Student: The target is bacterial gamma-carboxymuconolactone decarboxylase.

Target sequence: MIEFPFGDIYSRPDLGLRDREIATIAALTALGNAAPQLKVHIEAGLNVGLSRDEIVEIIMQMAVYAGFPAAVNGLFAAKEVFSAHDGRQGSGEAT

Starting minibinder: SLRRATDAFIDAVRQLVVHTEPSPRRSRALLRAAERNRDAILREYGTGNPRARRTARAAMSMAELLARNR

Modelled complex:
């Protein structure tokens, strides 16, 4: 059923993973109400080389197309992902 | 100018989101940039323009939420 493959648009050759994550983060931000999925793809974006600055720029751009509430929710999602990363790196020294 | 105020506001939002450690300094900078952006919007389009007032209010609300949540 889930298989495939059929839904694995990301492996098609004419668009690289970095650009596909840019598009996915933008789409999920604009749709709104998808914070768990948006966080997964913000994490994936970091893994394929997007910087934190680039991710924030993508989300801020959606204020133009989807309005400020959607962009605000996207920024909260990004900050949560970034905070989780920072907490893992710095938690050992915080005694 | 409006463009400069907008750029400064966007930059302040980016700094607050990218740097996740609490920073009263970045929060104050964001709120000041948001106020300057609001004032620039109203100066450019007039305080009687309903669309400009809605945009300015939405941007201020975003800045306040982000500054409070760090």
């Amino acid at each position: 059923m889930i298989e495939f493959p059929f839904g694995d648009i990301y492996s098609r050759p004419d668009l690289g993973l970095r650009d596909r994550e840019i598009a996915t983060i933008a789409a999920l931000t604009a749709l709104g109400n998808a914070a768990p999925q948006l966080k997964v793809h913000i994490e994936a974006g970091l893994n394929v080389g997007l910087s934190r600055d680039e991710i924030v720029e993508i989300i801020m751009q959606m204020a133009v197309y989807a309005g400020f509430p959607a962009a605000v929710n996207g920024l909260f999602a990004a900050k949560e992902v970034f905070s989780a990363h920072d907490g893992r790196q710095g938690s050992g020294e915080a005694t | 100018s409006l463009r400069r105020a907008t750029d400064a506001f966007i930059d302040a939002v980016r700094q607050l989101v990218v740097h996740t450690e609490p920073s009263p300094r970045r929060s104050r900078a964001l709120l000041r940039a948001a106020e300057r952006n609001r004032d620039a919007i109203l100066r450019e389009y007039g305080t009687g323009n309903p669309r400009a007032r809605r945009t300015a209010r939405a941007a201020m609300s975003m800045a306040e939420l982000l500054a409070r949540n760090r």

All structures and outcomes here are computed predictions, untested by experiment.

The first round is V18M. Binder V18, in helix 1, rests against target R52 and D53, and its backbone hydrogen-bonds to R52. Does the substitution qualify as an improvement?

Tutor: It doesn't; predicted binding goes down. No reliable pose emerges, but methionine may be too long for this spot.

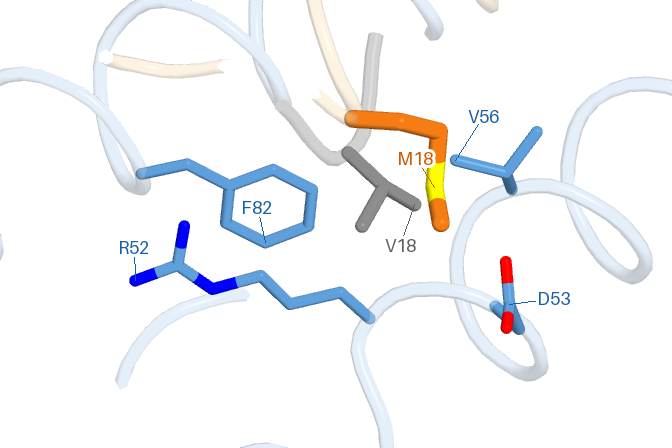
Binder V18M, with the old side chain gray, the new one orange, and target R52, D53, V56 and F82 blue. Throughout, dashed lines are the polar contacts of just the one model drawn; the text follows the consensus of the predictions, so the two can differ.

Student: If we swap in V18E at that same contact, does the binder hold on any differently?

Tutor: Yes, it is predicted to lose hold, again with an uncertain pose. Glutamate could pair with target R52 in principle, but it is longer than valine and may repel D53.

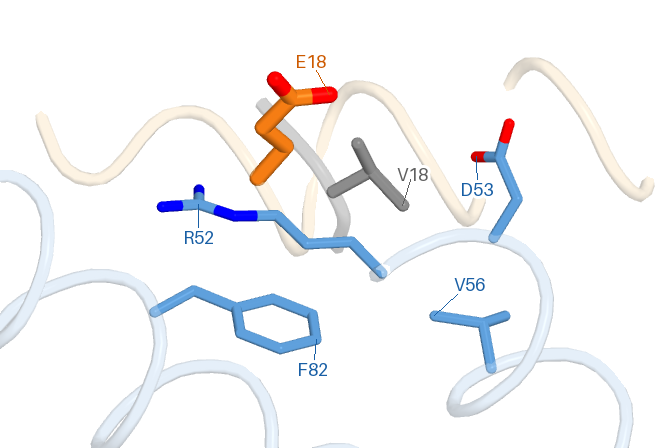
Binder V18E with target R52, D53, V56 and F82.

Student: Binder A58, in helix 3, lies against target F68. Tell me what A58G does to affinity.

Tutor: It lowers predicted affinity sharply, leaving no dependable pose. Glycine removes a methyl group and loosens helices, and this design may have too little other support around F68 to compensate.

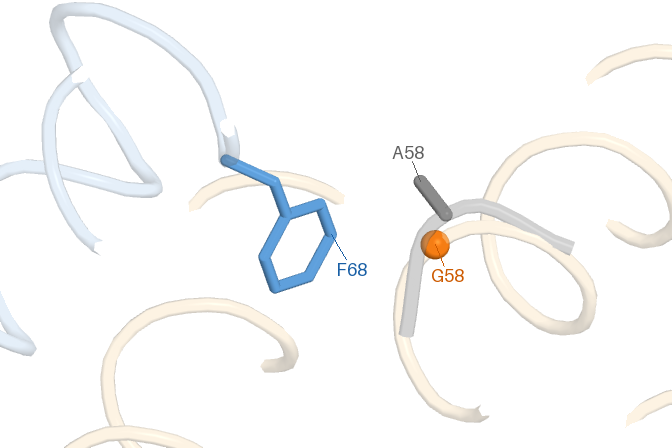
Binder A58G laid onto the earlier pose, with target F68.

Student: Binder loop residue T20 touches target F82 and S83 and hydrogen-bonds to D86. Should T20Y be avoided?

Tutor: Yes, predicted binding drops. The placement is unclear, though the bulky ring probably cannot reproduce threonine's short hydrogen bond.

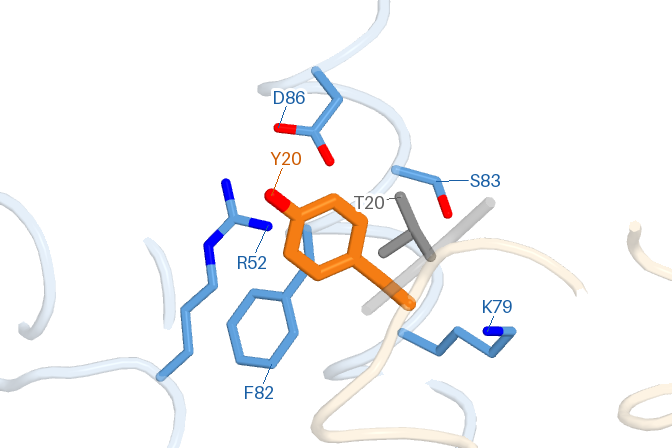
Binder T20Y with target F82, S83 and D86.

Student: Binder H19, also in the loop, only grazes target K79. Is H19R predicted to improve on the reference, our best design so far?

Tutor: No, they are roughly equal. R19 hydrogen-bonds to target K79 through backbone, which may explain why the side chain matters little. The start remains the reference.

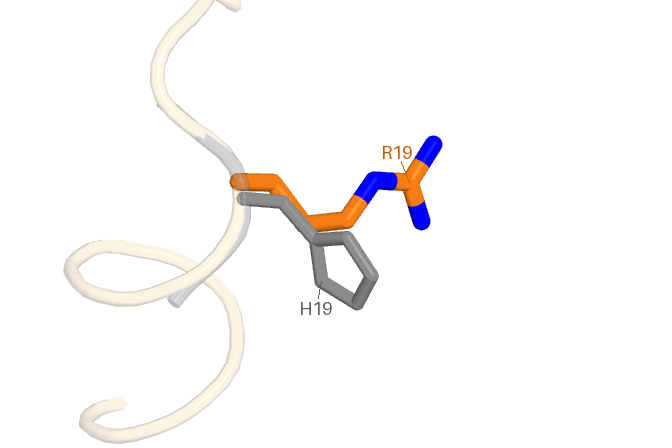
Binder H19R, with no target residue near enough to draw.

Student: Binder M62, in helix 3, nestles against target M60, F68 and V72. Would you expect M62K to destabilise the complex?

Tutor: Yes, the complex is expected to be much less stable. There is no trustworthy pose, but burying a charge in that hydrophobic patch is probably costly.

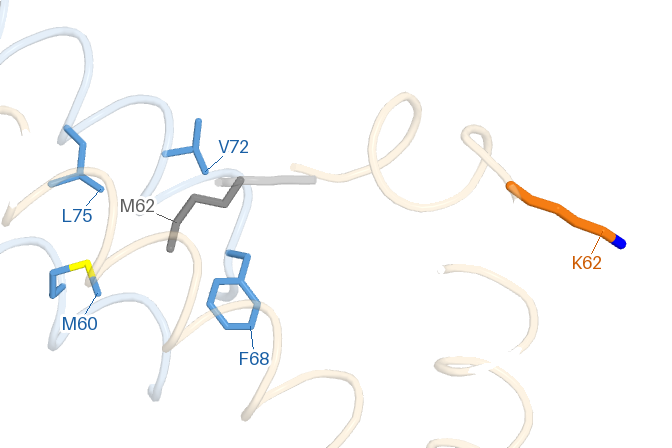
Binder M62K laid onto the earlier pose, with target M60, F68, V72 and L75.

Student: Binder A59, in helix 3, hardly reaches target F68. I only want variants that improve binding. Does A59V qualify?

Tutor: It qualifies; predicted binding goes up greatly, and this becomes the reference. V59 now presses against target F68, although binder I10 loses its packing with target M60. The extra methyl groups likely cover more of the aromatic ring.

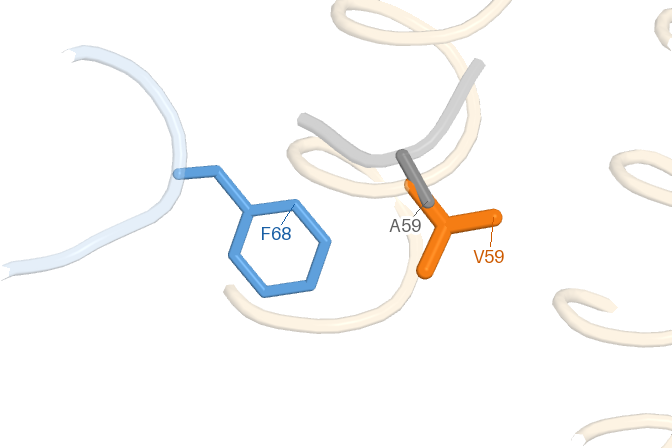
Binder A59V with target F68.

Student: Binder V17, in helix 1, sits among target V56, L75, K79 and F82. Does V17H change the binder's hold?

Tutor: Yes, the modelled hold is far weaker. H17 keeps only target L75 and K79, and binder M62 loses its contact with L75. A flat, polar ring seems ill suited to this largely hydrophobic hollow.

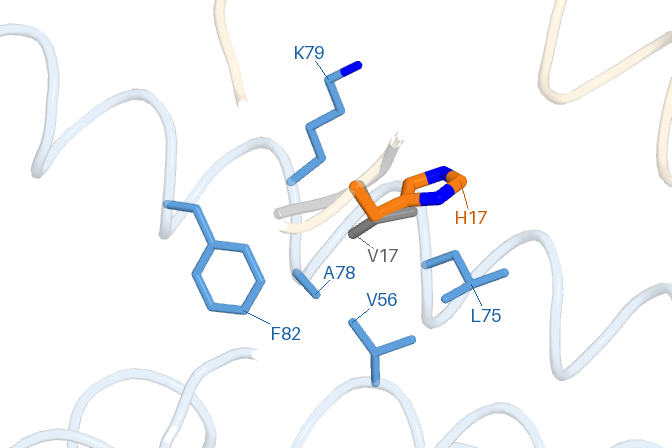
Binder V17H with target V56, L75, K79 and F82.

Student: R70, at the binder's tail, just brushes target K79. What does R70K do to affinity?

Tutor: It leaves predicted affinity about unchanged, so R70 stays. K70 makes no lasting target contact, suggesting that neither side chain contributes much.

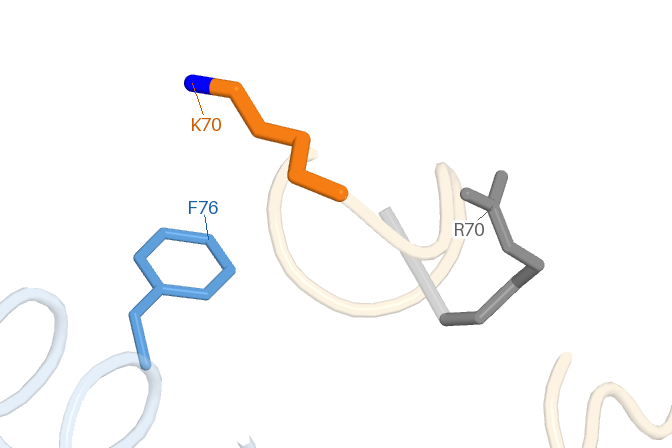
Binder R70K with target F76, the old binder laid onto the new pose.

Student: Back to binder T20, with its hydrogen bond to target D86. Should T20V be avoided?

Tutor: Yes, computed binding drops. V20 touches target F82, S83 and D86 but forms no hydrogen bond. Since valine has nearly threonine's shape, the missing hydroxyl is the likely cause.

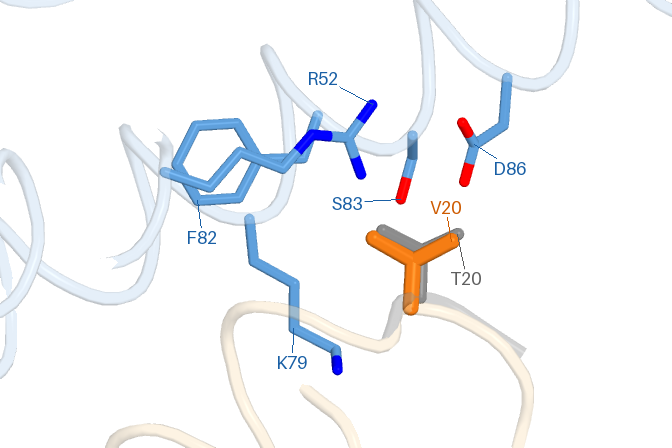
Binder T20V with target F82, S83 and D86.

Student: In the reference, binder R14 on helix 1 lies along target D53 and V56, forming a salt bridge with D53. Is R14K predicted to be an improvement?

Tutor: Yes, and it joins A59V in the reference. K14 touches target D53, V56 and E57, and the salt bridge moves to E57. The charge is unchanged, so the shorter lysine may simply fit this acidic patch better.

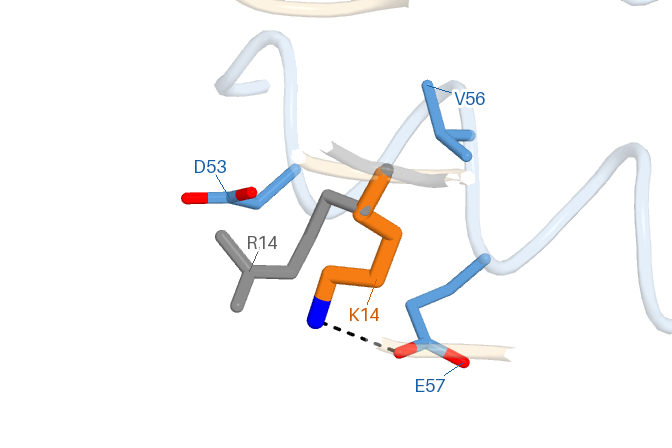
Binder R14K with target D53, V56 and E57.

Student: Binder V18 still meets target R52 and D53. Would you expect V18L to destabilise the complex?

Tutor: Yes, the predicted loss is large. L18 touches target R52 but gives up D53 and the backbone hydrogen bond, while binder V13 and M62 both come off target L75. As with methionine and glutamate, a longer side chain may push the binder out of position.

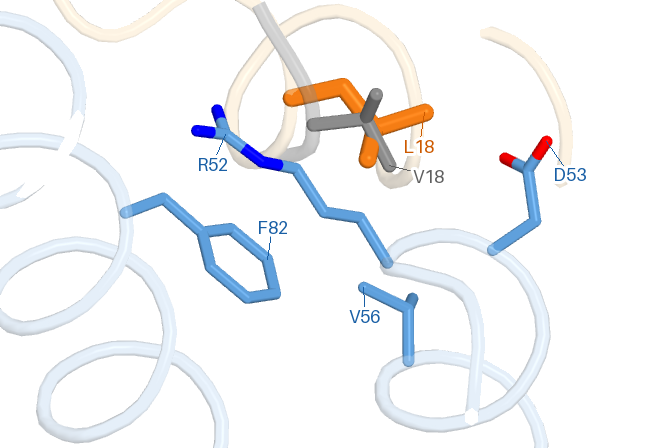
Binder V18L with target R52, D53, V56 and F82.

Student: Binder I10, in helix 1, skims target E57 and M60, and binder R70 now has a backbone hydrogen bond to target K79. Does I10K/R70M qualify as a gain?

Tutor: It doesn't; predicted binding is flat, and neither is kept. K10 meets target M60, while M70 retains the hydrogen bond and lies against target L75, F76 and K79. Binder H19, T20 and L65 gain contacts, but V13, V18 and M62 lose some, so the changes may cancel.

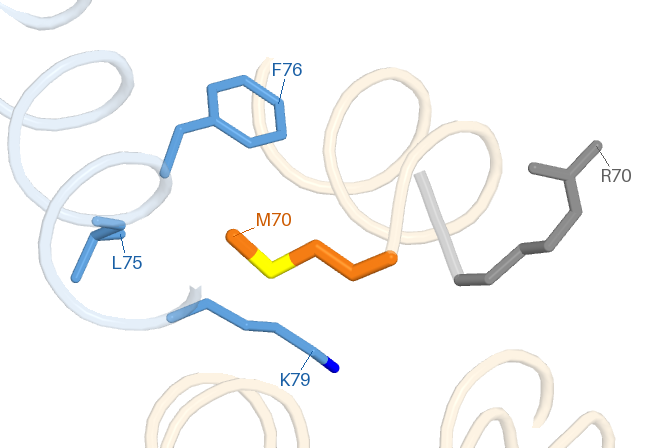
Binder R70M with target L75, F76 and K79.

Student: Binder F9, in helix 1, makes only glancing contact with target M60. Tell me what F9Y does to affinity.

Tutor: It lowers the predicted affinity. Y9 merely grazes target F68, and binder M62 slips off target L75. The contacts at position 9 don't explain the drop.

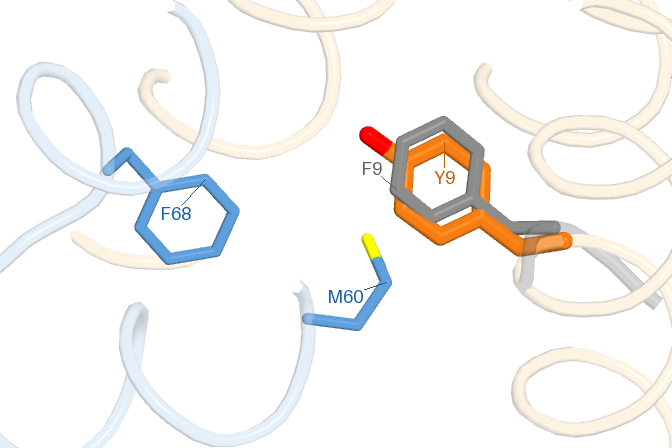
Binder F9Y with target M60 and F68.

Student: Binder A58 rests on target F68, and N69, in the binder's tail, on target F76. Should A58G/N69M be avoided?

Tutor: No, it boosts predicted binding, and both enter the reference. G58 scarcely touches target F68, M69 spans target F76 and K79, and binder M62 gains target A71. Methionine may add useful hydrophobic cover, and binder V59 may now cushion the glycine that hurt earlier. Neither substitution is isolated in this background, so the credit belongs to the pair.

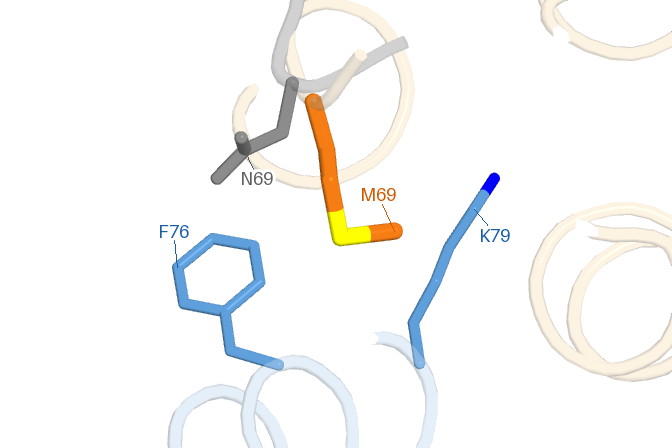
Binder N69M with target F76 and K79.

Student: Binder R70 is again only brushing target K79. With R70N, does the binder hold on any differently?

Tutor: Not really; the prediction is much as before, and the reference stands. N70 hydrogen-bonds to target K79, but at the chain's end, competition from water probably leaves little net gain.

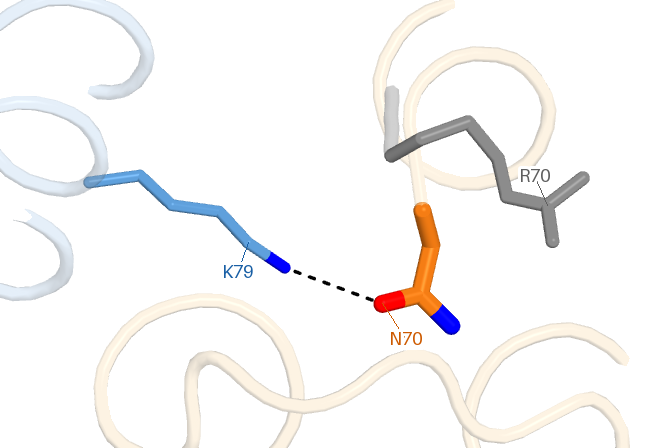
Binder R70N with target K79.

Student: Binder T20 still touches target F82 and S83 and bonds to D86. Is T20N predicted to improve on the reference?

Tutor: No, it is a large step backward. N20 touches target S83 and D86 and hydrogen-bonds to S83, but loses F82 and the bond to D86. Binder F9 and H19 gain contacts, while binder V18 loses target D53. Polarity alone seems insufficient; threonine apparently places both its methyl and its hydroxyl well.

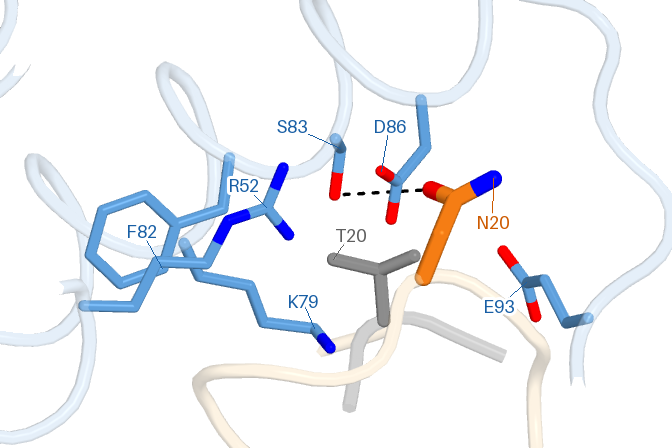
Binder T20N with target F82, S83 and D86.

Student: Binder M62 contacts target M60, F68, A71, V72 and L75, and binder M69 covers target F76 and K79. Would you expect M62V/M69E to destabilise the complex?

Tutor: Yes, the complex is expected to be less stable. V62 reaches only target F68 and V72, and E69 only target F76. Either valine's short reach or a charge beside the aromatic ring could be responsible.

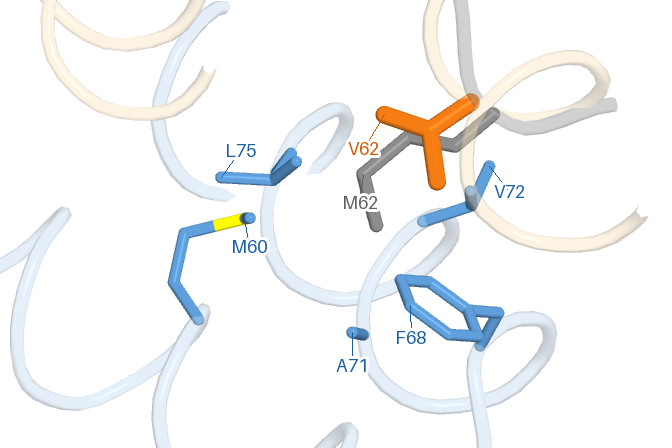
Binder M62V with target M60, F68, A71, V72 and L75.

Student: Which design ranks highest overall?

Tutor: The one carrying R14K/A58G/A59V/N69M. It is predicted to bind far better than the start, with a confidently modelled interface.

Its sequence: SLRRATDAFIDAVKQLVVHTEPSPRRSRALLRAAERNRDAILREYGTGNPRARRTARGVMSMAELLARMR

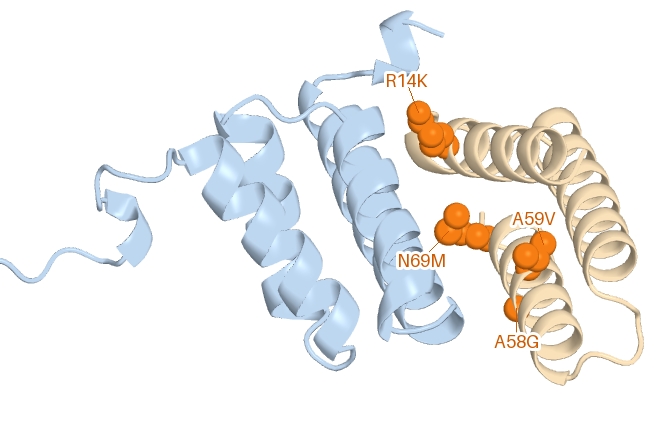
The final complex, with the target pale blue, the binder pale orange and the side chains that differ from the start as orange spheres.

Student: What does this target want from a binder?

Tutor: The predictions favor hydrophobic cover over target M60, F68, V72, L75 and F76. On the binder, that means valine at 59 and methionine at 62, supported by V13, T55, L65 and L66. Methionine at 69 is favored together with glycine at 58.

Along binder helix 1 and the following loop, they favor compact valines at 17 and 18, lysine at 14 to pair with target E57, and threonine at 20 to touch target F82 while bonding to D86. Binder positions 19 and 70 seem tolerant, and added contacts there bring no clear benefit.

They disfavor longer side chains at binder position 18, histidine at 17, tyrosine at 9, lysine at 62, the M62V/M69E pair, every replacement tried for T20, and glycine at 58 on its own in the starting design.